Shaping a minibinder against D-alanine--D-alanine ligase

The starting design is a 74-residue minibinder that lays its first and third helices against D-alanine--D-alanine ligase, an enzyme of bacterial cell wall synthesis. All structures and binding effects described here are computed predictions, not experimental measurements.

Target sequence: MRIAVAYSSKKGLQKEYRKHLEEFLFDQEEEPPPSDFFAEGDSECTINAVMEAFRSKGHTVCGVEADDEAPVNLARSRPDMVFNIAEGLFGDFRESYIPMVCERLGLPYSGSGPLTLAVCLNKERTKEILSYHSIPNARFMTVSPNEKINLDGFKFPAIIKPVAEGSSKGIFDDSVVDDARTAKKRIVEKIRKYRQPVIVEEFLDGREFTVAAWGNGTGFEVLPIISISYDELPSNARKIYSYEAKWVWDTPEKPLDIFKCPADLTSKEKKLIEDTVRKTCAVLGVKDLCRVDIRFDSKGVPNVLELNPLPGILPNPDDNSCFPKAARTAGYNYPDMLDNIIRIAAKRWGIGKESENRRTGERAAKKSRKSK

Starting design: MSPSDDDSERRQAELRKAAREVMNELVWARRRGASPETLRRLEERAYELIEQLDPDSELAYHFNEYLWEHFDDR

Predicted structure:
Amino acid sequence: MRIAVAYSSKKGLQKEYRKHLEEFLFDQEEEPPPSDFFAEGDSECTINAVMEAFRSKGHTVCGVEADDEAPVNLARSRPDMVFNIAEGLFGDFRESYIPMVCERLGLPYSGSGPLTLAVCLNKERTKEILSYHSIPNARFMTVSPNEKINLDGFKFPAIIKPVAEGSSKGIFDDSVVDDARTAKKRIVEKIRKYRQPVIVEEFLDGREFTVAAWGNGTGFEVLPIISISYDELPSNARKIYSYEAKWVWDTPEKPLDIFKCPADLTSKEKKLIEDTVRKTCAVLGVKDLCRVDIRFDSKGVPNVLELNPLPGILPNPDDNSCFPKAARTAGYNYPDMLDNIIRIAAKRWGIGKESENRRTGERAAKKSRKSK
Amino acid sequence: MSPSDDDSERRQAELRKAAREVMNELVWARRRGASPETLRRLEERAYELIEQLDPDSELAYHFNEYLWEHFDDR
Repeated sequence: MRIAVAYSSKKGLQKEYRKHLEEFLFDQEEEPPPSDFFAEGDSECTINAVMEAFRSKGHTVCGVEADDEAPVNLARSRPDMVFNIAEGLFGDFRESYIPMVCERLGLPYSGSGPLTLAVCLNKERTKEILSYHSIPNARFMTVSPNEKINLDGFKFPAIIKPVAEGSSKGIFDDSVVDDARTAKKRIVEKIRKYRQPVIVEEFLDGREFTVAAWGNGTGFEVLPIISISYDELPSNARKIYSYEAKWVWDTPEKPLDIFKCPADLTSKEKKLIEDTVRKTCAVLGVKDLCRVDIRFDSKGVPNVLELNPLPGILPNPDDNSCFPKAARTAGYNYPDMLDNIIRIAAKRWGIGKESENRRTGERAAKKSRKSK
Repeated sequence: MSPSDDDSERRQAELRKAAREVMNELVWARRRGASPETLRRLEERAYELIEQLDPDSELAYHFNEYLWEHFDDR
């Protein structure tokens, strides 16, 4: 298959940031973000590993930067499938850019469509949909910039997050707060730093999991569930996978044993989690793959924390990328995992020898063989 | 591999360890409500170590993100 890998490199995001400052912010005096603002862009190592993995499976592969030239470059590459990992930098639809371009060009692509990606990036919109469908999720409220903060009747501890950032971005140990006064201070600080609304959620204290799934319709499959253990965090640390847990406390000299796969679950617990994940993916319109973050409440009910329809896929097992970790536990090496994602997407789009040949044969038969 | 390449990587590993130790001290000093003077000394030590890391280091990127979040009022 001819595959175009669409990505947002660190250098590409730096160019996009500089262009944005010159075109849209020149009338405002704002401090530039630190040089590490782009650290979550795709590394050249990751981009190359994805492309080499597809080549090792017999695919013809090119890379496409998700920049202003992506529509032209995707059209010129004439791919059979676009494999999307591009997260972008600016706007509520930043993760939707490549799917939108693909739909305009009539190009098949991997993963969820632009509506699902945009909704799932926004924690408020996601939780509203979950609540409408009676899918358990923590009570929450949002605070927009310049909005009066009213926390009357809100239960603590609470966790405060930017509304529309990736899974762990903007989540520090002090994001969990015990009272309204501290919450108000933290809300103001995060709105200023992230320039977007923040969400205030009741903090759930039960066991935590991250759940990779792939497939569509009757082919939907939950991969081995990963449990997230906070037992080895320092005393007085909050029981969250915070920035500090990831980058400060987890060291080569004293690695933290945070992620275990498969999770130690009873059959009942596993079924509850799997049923919750299946329903969540269905109501949010997920296609091909997803990772869902789950935490039990005090009654042992699985609550959805976040849905990640564009999950990280870092190649190095030591980086604790959870979708690849679950796939490895299921017996997929990195190339096999990526090839299976493409096979799932190709089936959904009706691409592949058997599915494509059948559709092409039926159309050809209607045009030339209807007299039979 | 040359001996000077090994010495450079050993120095980077030592700098990464030292930077993590200072960042950990900074994290807990903040949580304890240490004085502004103490926090500024730790922040300055952190920047001094971080600037000696390889410029493309993921660790340097993430430590600067922490400092931006909690200490950069500008």

On helix 1, binder residues M23, N24, V27 and W28 cover the region around target V248 and W249, while binder R30 and R31 form salt bridges with target D174 and D173. On helix 3, binder H62, F63 and Y66 gather around target Y243, and binder W68 and E69 reach target Y194. Each round makes one substitution in the running best, initially this design.

1. M23A shortens a helix 1 methionine that rests against target V248. The variant is predicted to bind worse and is set aside. Alanine still reaches V248, but binder R20 loses target P252, and binder R30 comes near the like charge of target R186. Either these shifts or the smaller nonpolar surface could account for the loss.

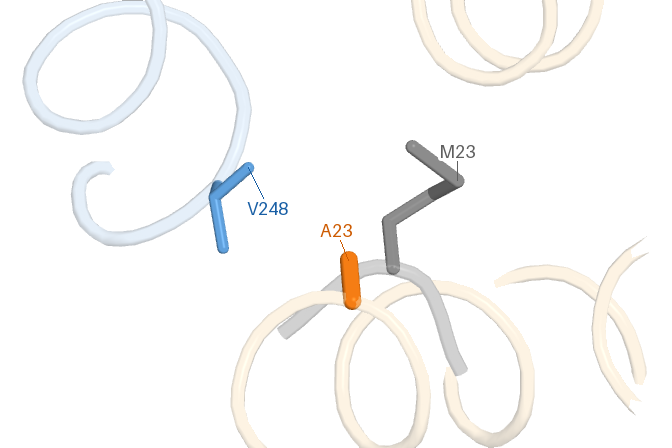
M23A beside target V248, with the old side chain in gray, the new one in orange and the target in blue. These views use one predicted model apiece and draw its polar contacts as dashes; the text counts only contacts that most of the models share.

2. F63L replaces a helix 3 phenylalanine that leans on target W247 and makes a backbone hydrogen bond to target Y243. Predicted binding is essentially unchanged, and F63 stays. Leucine only grazes target W247 and V248, and the hydrogen bond is gone, suggesting that these contacts contribute little.

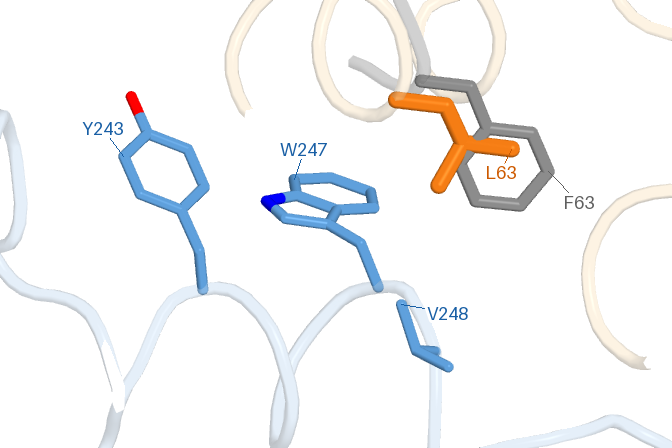
F63L with target Y243, W247 and V248.

3. Y61F removes the hydroxyl from a helix 3 tyrosine lying against target D36 and A39. The two designs are about level by the score, so tyrosine remains. Phenylalanine keeps both contacts, and the hydroxyl appears dispensable in this setting.

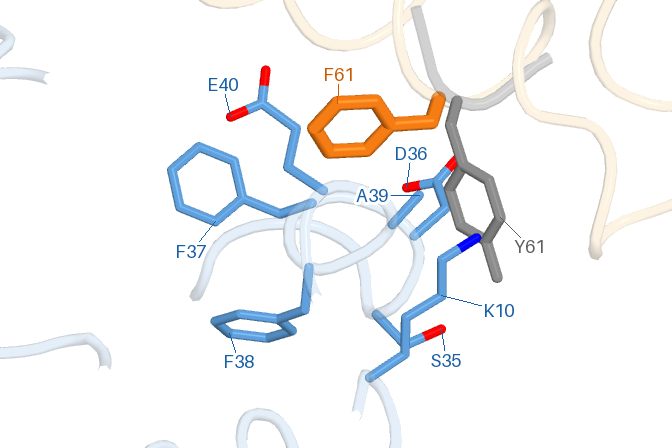
Y61F near target D36, A39 and their neighbors.

4. Y61D exchanges the same ring, with its contacts to target D36 and A39, for a short acidic side chain. The variant is predicted to bind about as well and is not carried forward. Aspartate forms a salt bridge with target K10, which may compensate for the lost packing.

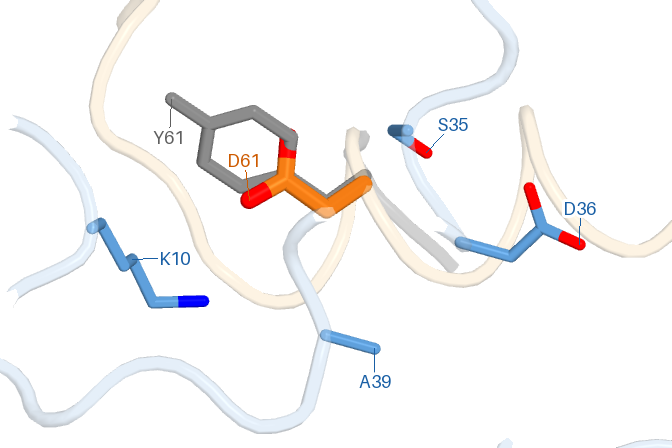
Y61D with target K10, S35, D36 and A39.

5. E69L alters a helix 3 glutamate that touches target F172 and Y194, hydrogen bonds to the latter and pairs with target K190. In silico it roughly matches the running best, which keeps E69. Leucine gives up both polar links and nestles among target F172, K193 and Y194, so nonpolar contact seems to be an even trade here.

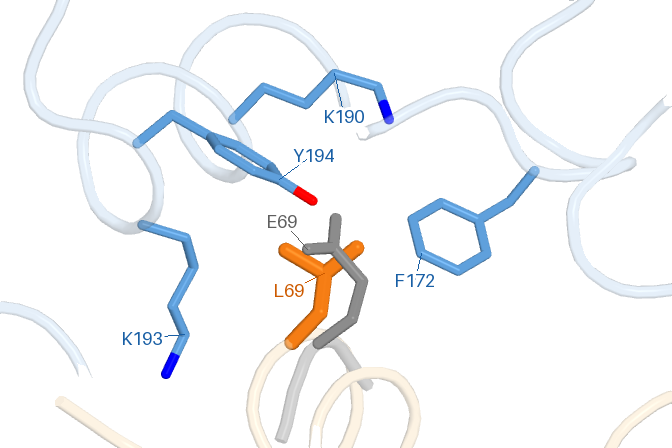
E69L among target F172, K190, K193 and Y194.

6. N64R puts arginine in place of a helix 3 asparagine that only brushes target D36. Predicted binding is improved, and the variant becomes the running best. The arginine has no consistent partner on the target, so direct contacts do not explain the gain. Its greater tendency to form helix is one possible contribution.

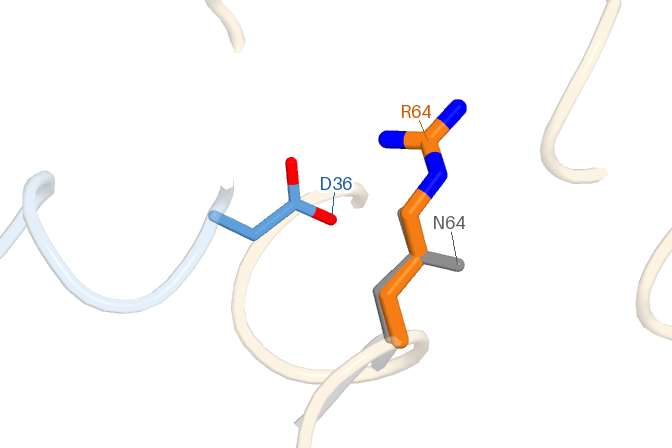
N64R near target D36.

7. R20N shortens and neutralizes a helix 1 arginine that lies along target T251 and P252. The result is comparable by the score, and R20 is retained. Asparagine instead hydrogen bonds to the backbone of target V248, while binder E65 settles against target Y243. These new contacts plausibly offset the old ones.

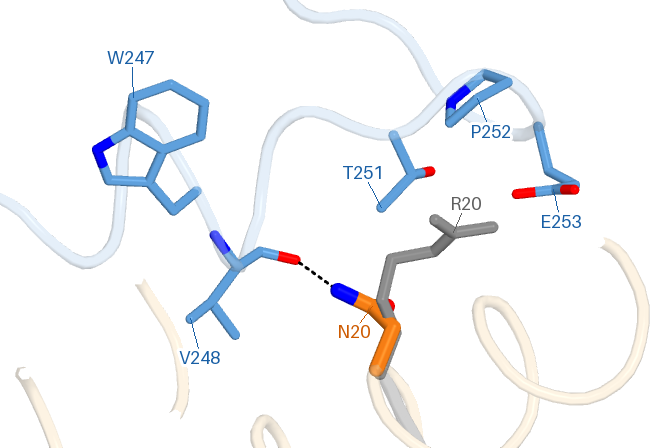
R20N with target V248, T251, P252 and nearby residues.

8. H62D swaps out a helix 3 histidine that sits against target Y243 and W247 and makes a backbone hydrogen bond to Y243. The substitution is predicted to destabilize the complex severely and is discarded. No reliable bound arrangement emerges, so new contacts cannot be described. Probably a carboxylate, which is costly to remove from water, is a poor replacement for a ring beside these aromatic residues.

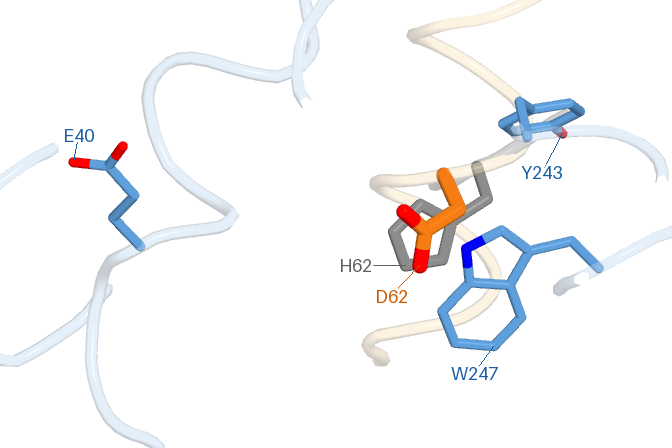
H62D with target E40, Y243 and W247.

9. V27N turns a helix 1 valine in contact with target E244 into a polar residue of similar size. This variant underperforms in silico by a wide margin, and valine stays. The binder can no longer be placed with confidence. One reading is that the site needs a nonpolar surface and leaves an amide without hydrogen bond partners.

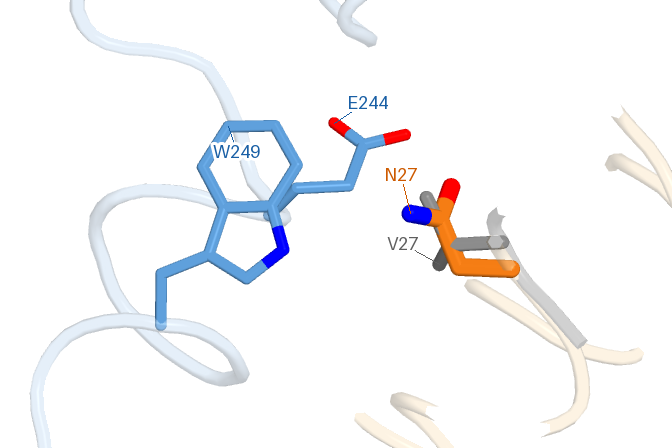
V27N with target E244 and W249.

10. R31M removes a helix 1 arginine that pairs with target D173 and hydrogen bonds to the backbone of target N236, close to the positive target R238. Predicted binding holds roughly steady, so R31 remains. Methionine lies against target N236, A237 and W249, while binder W28 loses its contact with W249. New packing and relief of repulsion may balance the lost interactions.

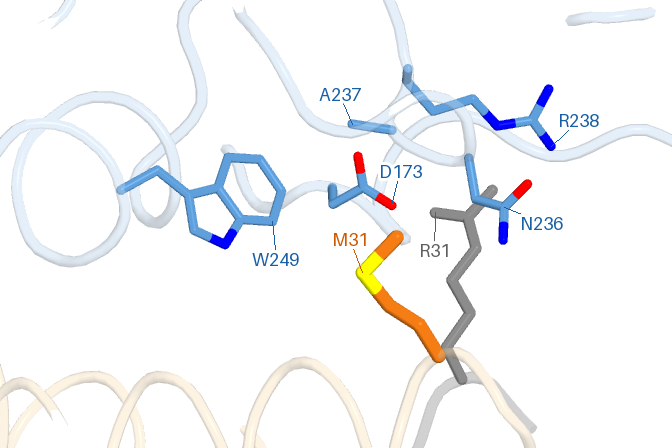
R31M among target D173, N236, A237, R238 and W249.

11. R20K keeps the positive charge of the binder arginine that touches target T251 and P252. The variant is inferior by the score and is dropped. Lysine trades that packing for a hydrogen bond to the backbone of target D250. Neutral asparagine makes a similar trade without penalty, so charge alone seems insufficient here, and the contacts leave the difference largely unexplained.

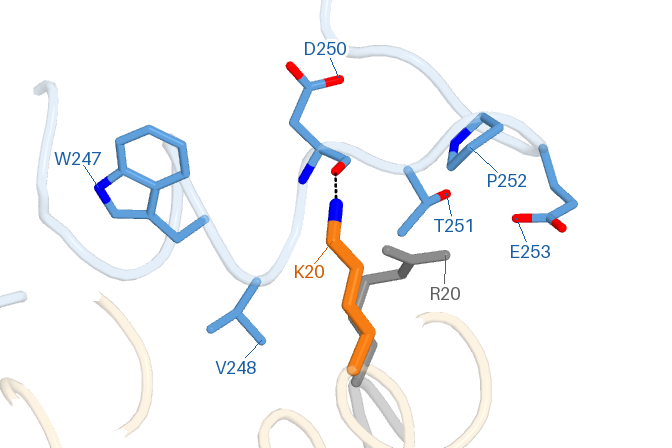
R20K with target D250, T251, P252 and nearby residues.

12. E65M replaces a helix 3 glutamate that makes only glancing contact with target K169 and Y243. It performs about the same in silico and is not adopted. Methionine does reach target D36 and Y243, but removing the charge and adding a flexible nonpolar chain apparently brings no net benefit.

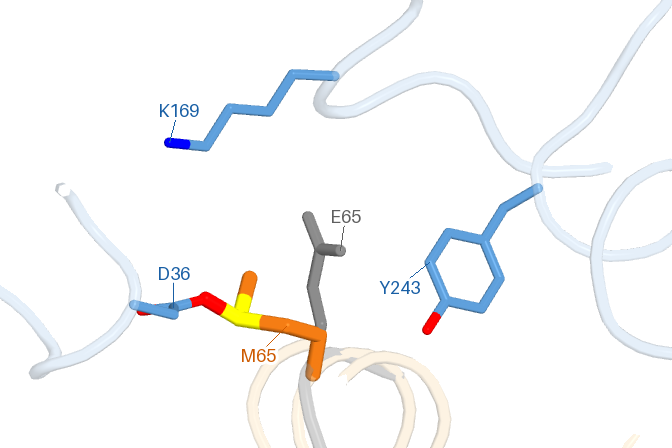
E65M with target D36, K169 and Y243.

13. E65F places an aromatic ring at the same position, where glutamate scarcely reaches target K169 and Y243. The substitution is predicted to stabilize the complex and joins N64R in the running best. Phenylalanine fits among target F37, K169, F172, Y194 and Y243. Binder Y61 and W68 also engage target F37, while the hydrogen bonding to target Y243 rearranges. A rigid, flat ring probably fills this largely aromatic pocket in a way that methionine does not.

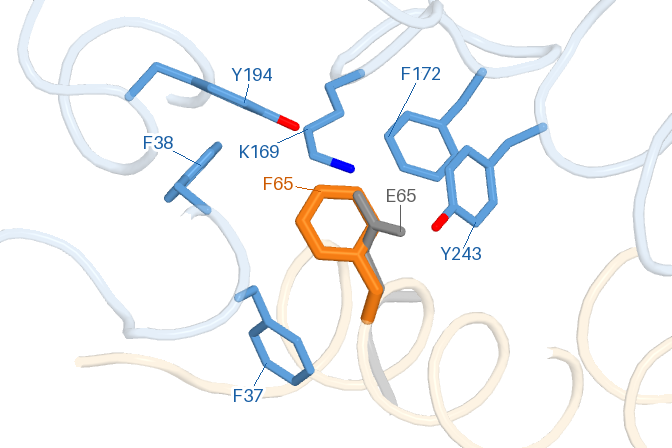
E65F among target F37, F38, K169, F172, Y194 and Y243.

14. Y61A truncates the binder tyrosine, which now rests on target F37 and E40 and hydrogen bonds to the F37 backbone. Predicted binding is reduced, so Y61 is kept. Alanine merely skims target D36, and binder F65 loses target K169, although binder R64 and D73 gain salt bridges. Unlike phenylalanine or aspartate, alanine seems to offer little in place of the ring. Those earlier rounds precede E65F, however, so the position may also have grown more important.

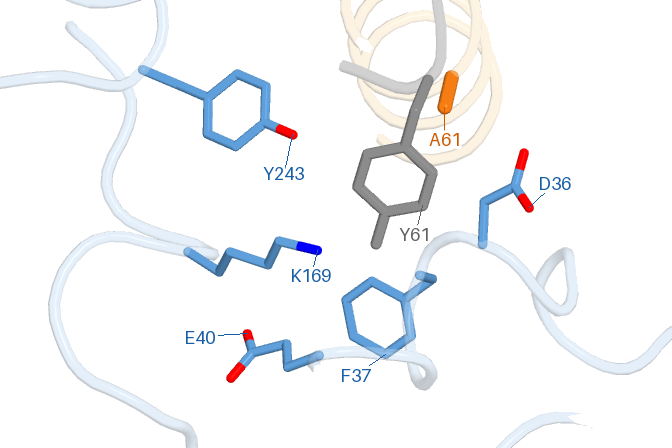
Y61A with target D36, F37, E40, K169 and Y243.

15. Y66W enlarges a helix 3 aromatic residue that lies against target F172 and E244. The variant outperforms the running best in silico and takes its place. Tryptophan preserves both contacts and adds a hydrogen bond to E244. That bond, presumably from the indole NH, and the broader ring likely outweigh a new approach of binder R30 to the positive target R186.

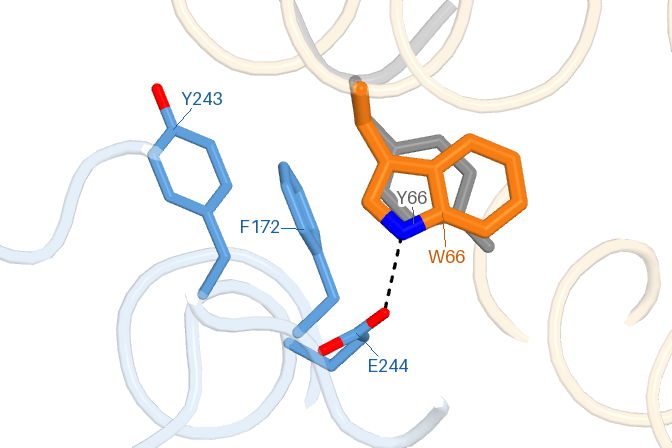
Y66W with target F172, Y243 and E244.

The best design overall carries N64R, E65F and Y66W, three consecutive substitutions on helix 3. It has a confidently modelled interface and is predicted to bind far better than the start.

Final design: MSPSDDDSERRQAELRKAAREVMNELVWARRRGASPETLRRLEERAYELIEQLDPDSELAYHFRFWLWEHFDDR

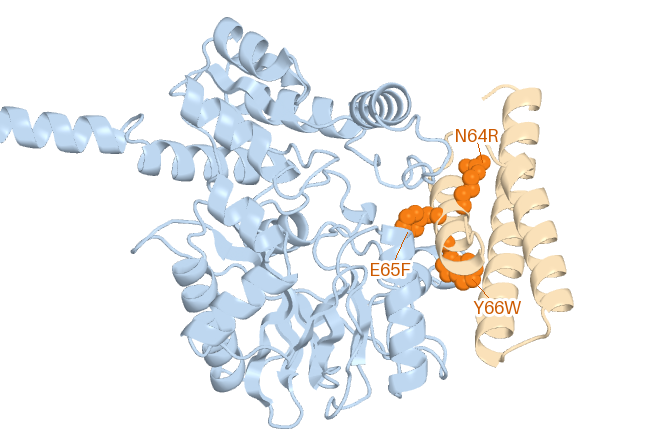
The final complex, with the target in pale blue, the binder in pale orange and the N64R, E65F and Y66W side chains as orange spheres.

Against this target, the predictions favor a helix 3 rich in rings. Binder position 65 does best with phenylalanine, in the pocket lined by target F37, F172, Y194 and Y243. Position 66 favors tryptophan, which combines contact with target F172 and a hydrogen bond to target E244. Binder H62, against target Y243 and W247, and the compact, nonpolar V27 on binder helix 1 appear to anchor the complex. Arginine is favored at binder position 64 for unclear reasons, though it touches target F37 in the final model.

Binder positions 31, 63 and 69 look more forgiving, each accepting a different, nonpolar side chain without predicted gain or loss. The predictions argue against cutting binder M23 or Y61 down to alanine and against lysine at position 20. Most strongly, they disfavor aspartate at binder position 62 and asparagine at position 27.